# An antibody Fv against a RelE/ParE family toxin

The target was a type II toxin-antitoxin system RelE/ParE family toxin from Planctomycetota, possibly a single domain of it.

Target sequence: MSLPVVLGPRAQADLRDAFTWYEQQQAGLGRRCLADIGVTFRHIGLFPQGYQQVEGDVRAAPTHRFPYRVYYRLLANEVYVLGVLPDRTDPRHHQRRLARD

Starting Fv: VH: QVQLVQSGGEVKKPGASVKVSCKASGYTSKSYYLSWVRQAPGQGLEWMGWIFPYEGEPKYAQKVQGRVSMTIDTHTSTANMELRSLRSDDTAVYYCAKERVVFTGDSLYYAIDVWGQGTTVTVSS VL: DVVMTQSPLSLPVTLGQPASISCRSSQSYNDDLFFDLLSWFQQRPGQSPRRLIYKISYLASGVPDRFSGSGSGTDFTLKISRVEAEDVGVYYCMQYVNLKLTFGGGTKVEIK

In silico complex, binder last:
Amino acid sequence: MSLPVVLGPRAQADLRDAFTWYEQQQAGLGRRCLADIGVTFRHIGLFPQGYQQVEGDVRAAPTHRFPYRVYYRLLANEVYVLGVLPDRTDPRHHQRRLARD
Amino acid sequence: QVQLVQSGGEVKKPGASVKVSCKASGYTSKSYYLSWVRQAPGQGLEWMGWIFPYEGEPKYAQKVQGRVSMTIDTHTSTANMELRSLRSDDTAVYYCAKERVVFTGDSLYYAIDVWGQGTTVTVSS
Amino acid sequence: DVVMTQSPLSLPVTLGQPASISCRSSQSYNDDLFFDLLSWFQQRPGQSPRRLIYKISYLASGVPDRFSGSGSGTDFTLKISRVEAEDVGVYYCMQYVNLKLTFGGGTKVEIK
């Protein structure tokens, strides 16, 4: 049984940023990037506790083909996606965006 | 079943402020958008803005930017929209509406759209 | 800002006949940015609006299948295959783009 995967405004903006960046590199690449992120969203919905907690109750799931991580919280009856950020090694930038609430 | 119940109608003078409340029954999650939409007499629907309680940043339509404030108390599941410096063209029915963006299968869609009953605000001299 | 233009403004129809409502957006719908969503709403006289269609062509829960939506790019259509008396009201398209909502001007459906 899959939980609904809910996106807030920051996660939606992250998807637009990811699409835009890859589409500028090559036509069609943005679509493939979003498809890869969508596979990760589906896996999170099926296995919401299957990914490592990275700070407090925030979990991170890597994408497979593109270099992104999906940051999320497991709420009572849903998964809440906090952000979809590049697989970059500056945790201060990722923590500031995730901790803003 | 979620229901949105709004505060009663109000009559105001130009230059005053109005606060319209919207209370959700069965509202247990912070992961919903709460939009405010108004409708002037005989006119169409006009989006005023939304708040997403979990992230806490309201977004306002350009036409009302600077005059409107939207808040939500998640403990009481009550949202408030305050419109300041009222003008006669702010006379309208004000609606709150709840919606969210959900990913299922391979695409996004809005899940469940619930509207309040509307609150009539009349601005007259 | 996005501008949504509906036609016609008024649509008198005969019971049991089809009806078609058009909506044109100033900003192209892009399926590759799957968060740019187009919906149709119905407002019956004296009632709050309700969503009929989301994401161009998907029926909302409890909406009869005589309603259908279609379109791409900047042009979208709501169809009622056989108009019934309860279909009287004003119909609005709405586009959700870049965290903003924009409604069309509305189309009033009346039984003649």

All structures and binding outcomes here are computer predictions, not measurements. Residues are numbered sequentially along each chain, and the binder's are marked VH or VL.

In the starting design, CDR-H3 ran alongside the target's N-terminal loop, with VH V101 and F103 making backbone hydrogen bonds to target L7 and V5. CDR-H1 and CDR-H2 gathered around target P9, E78 and Y80, while CDR-L1 lay against the helical target residues L15, F19 and L34. Each design was compared with the reference, meaning the best design up to that point.

## CDR-H2 and CDR-H3

VH E55I left predicted binding about the same, so the starting design remained the reference. The glutamate had rested against target P9 and Y80, hydrogen bonding to Y80 and to the backbone of target R10. Isoleucine cannot make those bonds and only grazed P9 and Y80. New contacts, from VH Y54 to target R73 and from VH G105 to target R42, may have offset the loss.

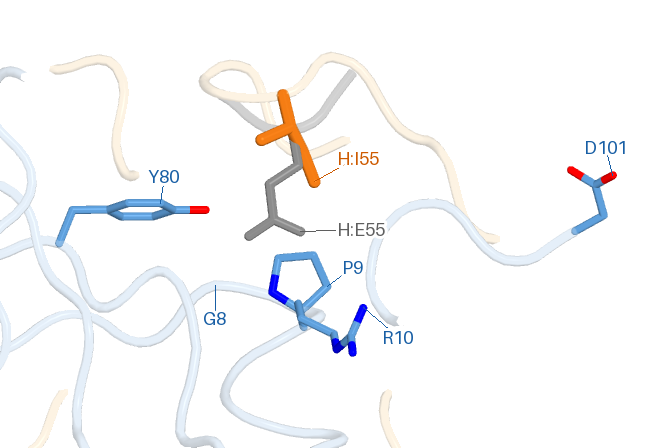
VH E55I near target P9, R10 and Y80, with the old side chain gray, the new one orange and target residues blue. In every panel, a dashed line is a polar contact in that particular model; the text goes by what most predictions agree on, which may be fewer bonds.

VH T104Q came out ahead in the prediction and became the reference. Threonine had made no lasting contact, whereas the longer glutamine just reached target S2 in the N-terminal loop. VL L99 also settled against target Q12. Extra reach may have helped, though so light a touch explains little by itself.

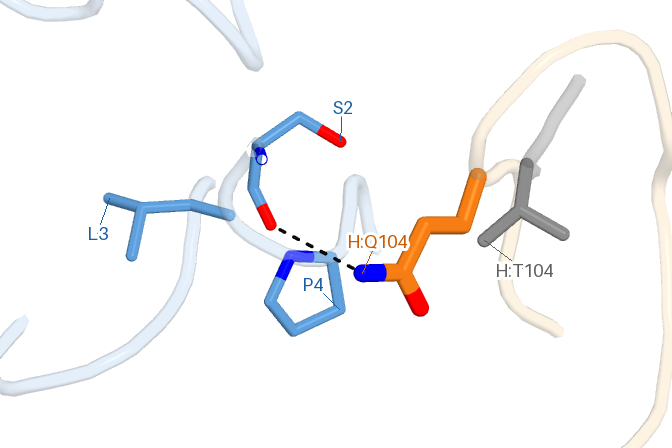
VH T104Q beside target S2, L3 and P4.

With VH L108Y, predicted binding was stronger, and the mutation was carried forward alongside T104Q. Leucine had touched target L7. Tyrosine kept that contact and extended to target F41, suggesting that a larger aromatic side chain better filled the hydrophobic space between loop and helix. Elsewhere, VH S31 gained contact with target V6, and VL F34 lost contact with target L34.

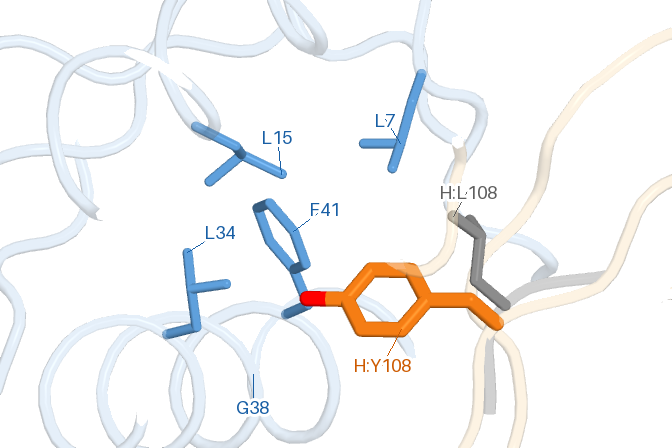
VH L108Y with target L7, L15, L34 and F41.

## CDR-L1 and the contacts along the target's N-terminal loop

VL L33A made no real difference to the prediction and was not kept. The CDR-L1 leucine had leaned on target F19, while the small alanine only brushed target R31. That hydrophobic contact apparently contributed little in this reference.

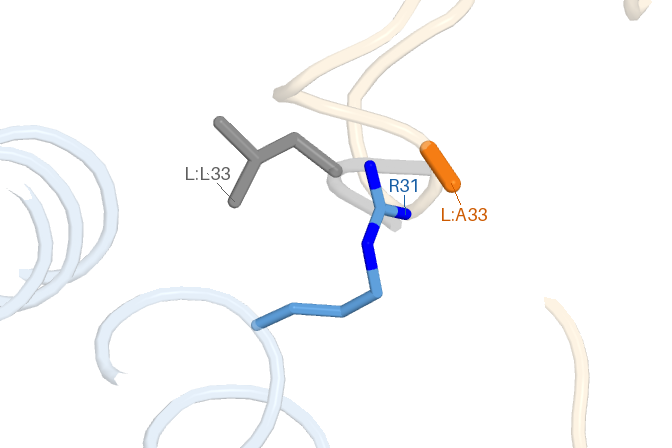
VL L33A near target R31, with the old binder laid onto the new pose.

VH V102N came out far behind in the prediction. This CDR-H3 valine had nestled against target P4 and V6, but asparagine only skimmed P4, V5 and V6. A polar amide probably suited this nonpolar patch poorly, and it may also have unsettled a stretch where valine's β-branching favors an extended backbone. New contacts from VH Y33 to target G8 and from VH Y108 to target L15 did not compensate.

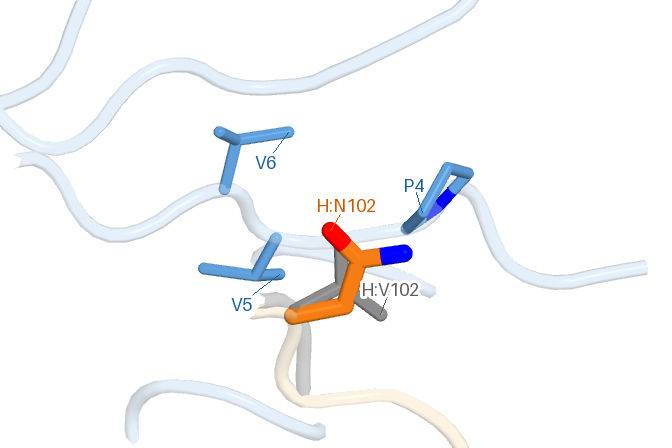
VH V102N against target P4, V5 and V6.

Predicted binding was weaker with VH F52L. The CDR-H2 phenylalanine had covered target G8, P9 and Y80, and leucine retained only P9 and Y80. VH E55 also lost its bond to the backbone of target R10, and VL L33 left target F19, although VH Y108 reached target L15. Leucine may have given up the ring's broad surface without offering anything in exchange.

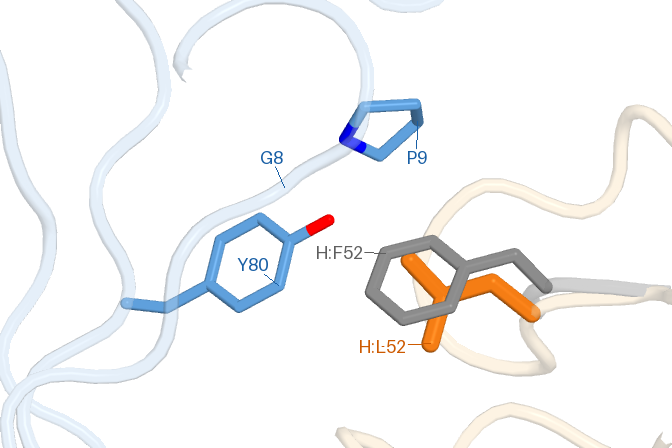
VH F52L with target G8, P9 and Y80.

VH V101T also fell behind in the prediction. Threonine preserved valine's backbone hydrogen bond and side-chain contact with target L7, but replaced the packing against target Q12 with a hydrogen bond. The two side chains are nearly the same shape, so the likely cost was stripping water from a hydroxyl beside a leucine. A new hydrogen bond does not always repay that cost.

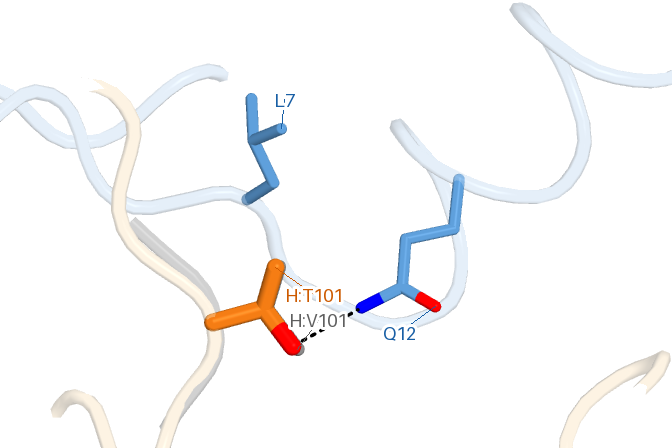
VH V101T between target L7 and Q12.

VH Q104S gave weaker predicted binding. In the current reference, the glutamine hydrogen bonded to the backbone of target S2 and lay against target P4. Serine, though polar, held neither contact, presumably because it was too short.

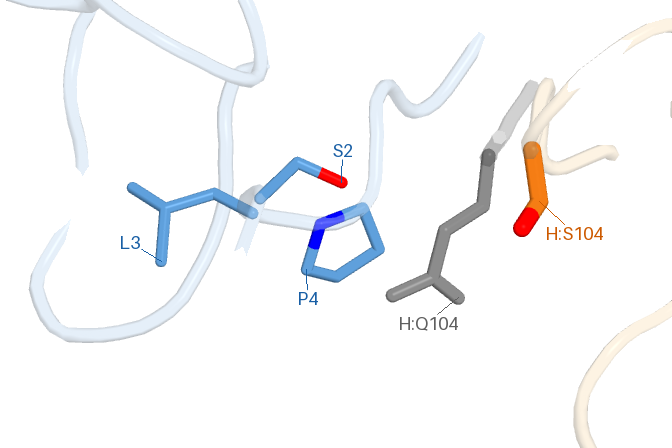
VH Q104S near target S2, L3 and P4.

At the same position, VH Q104V came out behind in the prediction. Valine still touched target P4 but could not bond to S2, and VH V102 lost its own contact with P4. Threonine, serine and valine all trailed glutamine, which suggests that this position benefited from length combined with a polar tip. Q104 stayed.

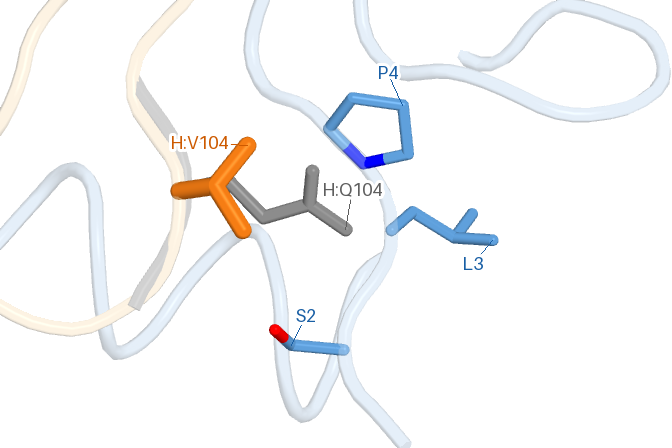
VH Q104V near target S2, L3 and P4.

## Around target L7, P9 and Q12

The prediction was essentially unchanged by VH Y33I, and the reference stood. The CDR-H1 tyrosine had rested on target P9 and hydrogen bonded to target Q12, whereas isoleucine made only glancing contact with Q12. VH Y108 picked up target L15. Either that made up the difference or the tyrosine's contacts mattered little.

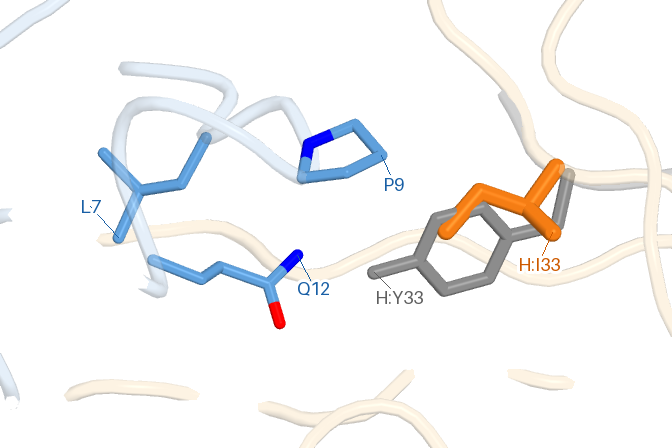
VH Y33I with target L7, P9 and Q12.

For VH Y108V, predicted binding was weaker. Tyrosine had spanned target L7 and F41, and valine held on to neither. VL F34 regained target L34, but that was not enough. Together with the earlier leucine, this points to reach and hydrophobic surface as the reasons tyrosine did best of the residues tried here.

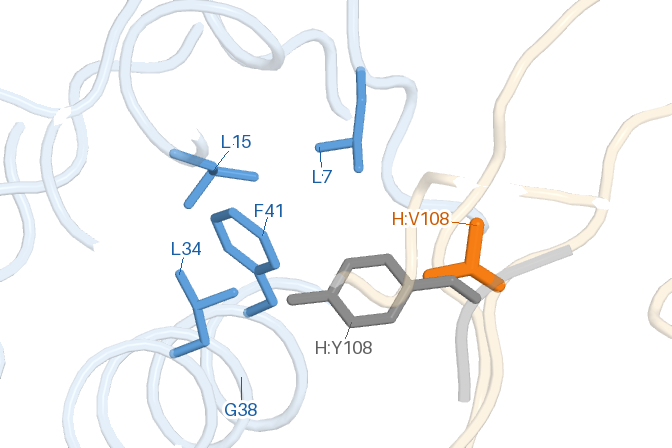
VH Y108V with target L7, L15, L34 and F41.

VL Y96H came out level with the reference in the prediction and was set aside. The CDR-L3 tyrosine had hydrogen bonded to target Q12, and the shorter histidine made no persistent contact. As with VH Y33I, a bond to Q12 could be lost at little apparent cost, perhaps because other binder residues still surrounded that glutamine.

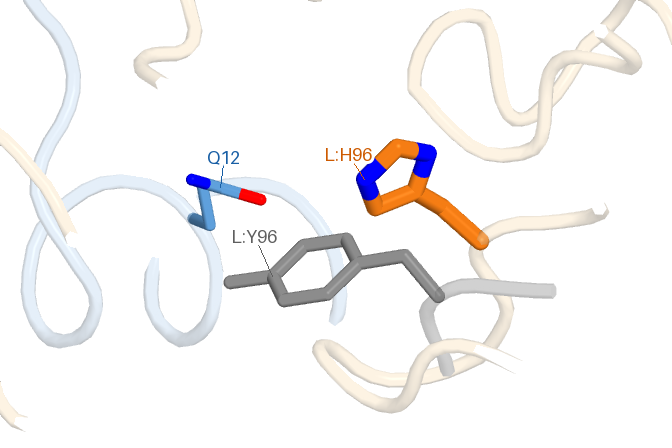
VL Y96H beside target Q12.

## CDR-H2 and the target's P9, R10 and Y80

VH F52E left predicted binding roughly where it was, so phenylalanine stayed. Like leucine, glutamate kept target P9 and Y80 and lost G8, so losing G8 cannot alone explain the leucine result. Unlike leucine, it hydrogen bonded to Y80, which may have compensated, although VH E55 lost its own bond to that residue. VH Y108 gained target L15, while VH S31 left target V6 and VH Q104 lost its bond to target S2. These mixed changes give no simple explanation.

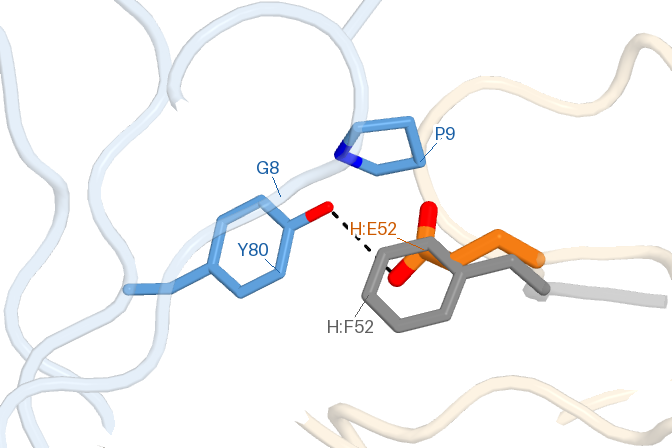
VH F52E with target G8, P9 and Y80.

VH E57I came out ahead in the prediction and became the reference, joining T104Q and L108Y. The glutamate had no stable contact with the target, and isoleucine only lightly met target R10. In the other chain, VL N30 gained a backbone hydrogen bond to target R31. Removing an unpaired charge or subtly shifting the pose could have helped, but the direct contacts do not account for the gain.

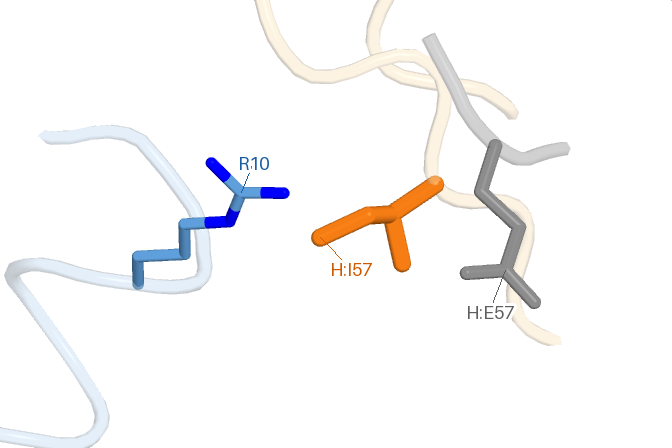
VH E57I near target R10.

## The CDR-H3 and CDR-H1 flanks

Predicted binding was weaker with VH F103Y. Tyrosine kept phenylalanine's backbone bond to target V5 and its seat against target G38, F41 and R42, and it added a hydrogen bond to the backbone of G38. VH D106 gained a salt bridge to target R42, and VL D32 met target F19. However, CDR-L1 lost the VL N30 bond to target R31, the VL D32 salt bridge to target R16 and the VL L33 contact with target L15. Accommodating the hydroxyl against the helix may have shifted the binder at the light chain's expense.

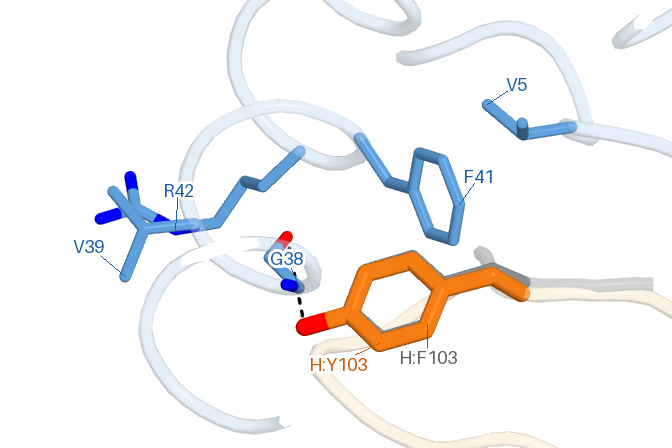
VH F103Y with target V5, G38, F41 and R42.

VH S31R fell far behind in the prediction. The small CDR-H1 serine had fitted against target V6 and Y80 and hydrogen bonded to target E78. Despite its complementary charge, arginine formed no salt bridge with E78 and lay against target L75 and Y80 instead. VH V102 lost target V6, and the VL N30 and D32 links to target R31 and R16 disappeared. New contacts from VL D32 to target F19 and from VL F35 to target R16 did not rescue the design. Arginine was probably too bulky for the site.

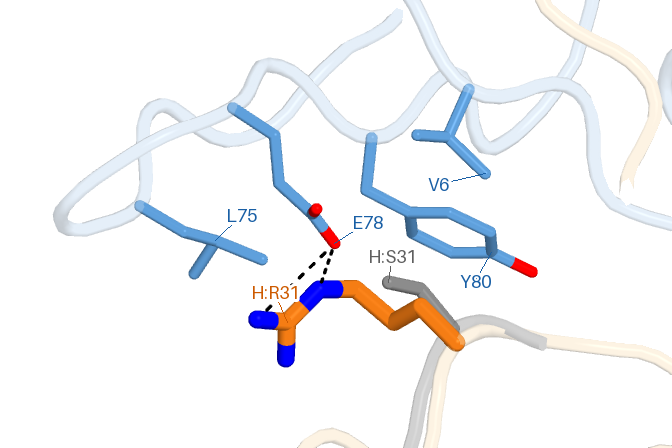
VH S31R with target V6, L75, E78 and Y80.

## The whole interface

The best design carried VH E57I+T104Q+L108Y. Its predicted binding was far stronger than that of the starting design, and its interface was modelled with confidence.

Final Fv: VH: QVQLVQSGGEVKKPGASVKVSCKASGYTSKSYYLSWVRQAPGQGLEWMGWIFPYEGIPKYAQKVQGRVSMTIDTHTSTANMELRSLRSDDTAVYYCAKERVVFQGDSYYYAIDVWGQGTTVTVSS VL: DVVMTQSPLSLPVTLGQPASISCRSSQSYNDDLFFDLLSWFQQRPGQSPRRLIYKISYLASGVPDRFSGSGSGTDFTLKISRVEAEDVGVYYCMQYVNLKLTFGGGTKVEIK

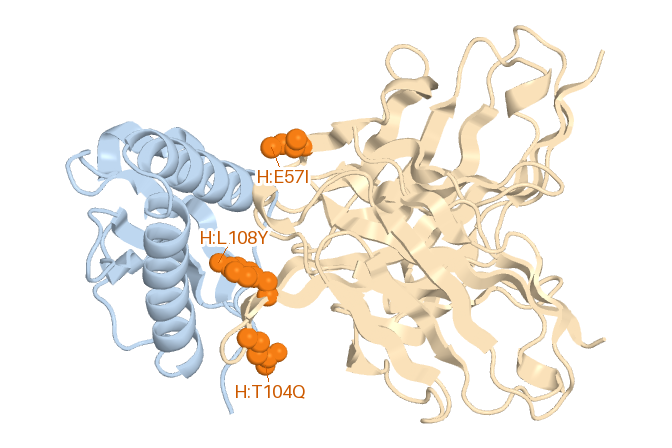
The final complex, with the target pale blue, the binder pale orange and the side chains that differ from the start as orange spheres.

For this target, the predictions favor an extended CDR-H3 paired with the backbone of target V5 and L7. Along it, they favor nonpolar valines at VH 101 and 102, phenylalanine at VH 103 against the helix, a long polar glutamine at VH 104 reaching target S2, and a large aromatic at VH 108 spanning target L7 and F41. They also favor a small hydrogen-bonding residue at VH 31 beside target E78, and isoleucine over glutamate at VH 57. At VH 52, facing target P9 and Y80, phenylalanine and glutamate did about equally well. VH 33, VH 55, VL 33 and VL 96 each tolerated the one substitution tried.

The predictions argue against polar replacements at VH 101 and 102, a hydroxyl on the VH 103 ring, short side chains at VH 104 and 108, leucine at VH 52 and bulky arginine at VH 31.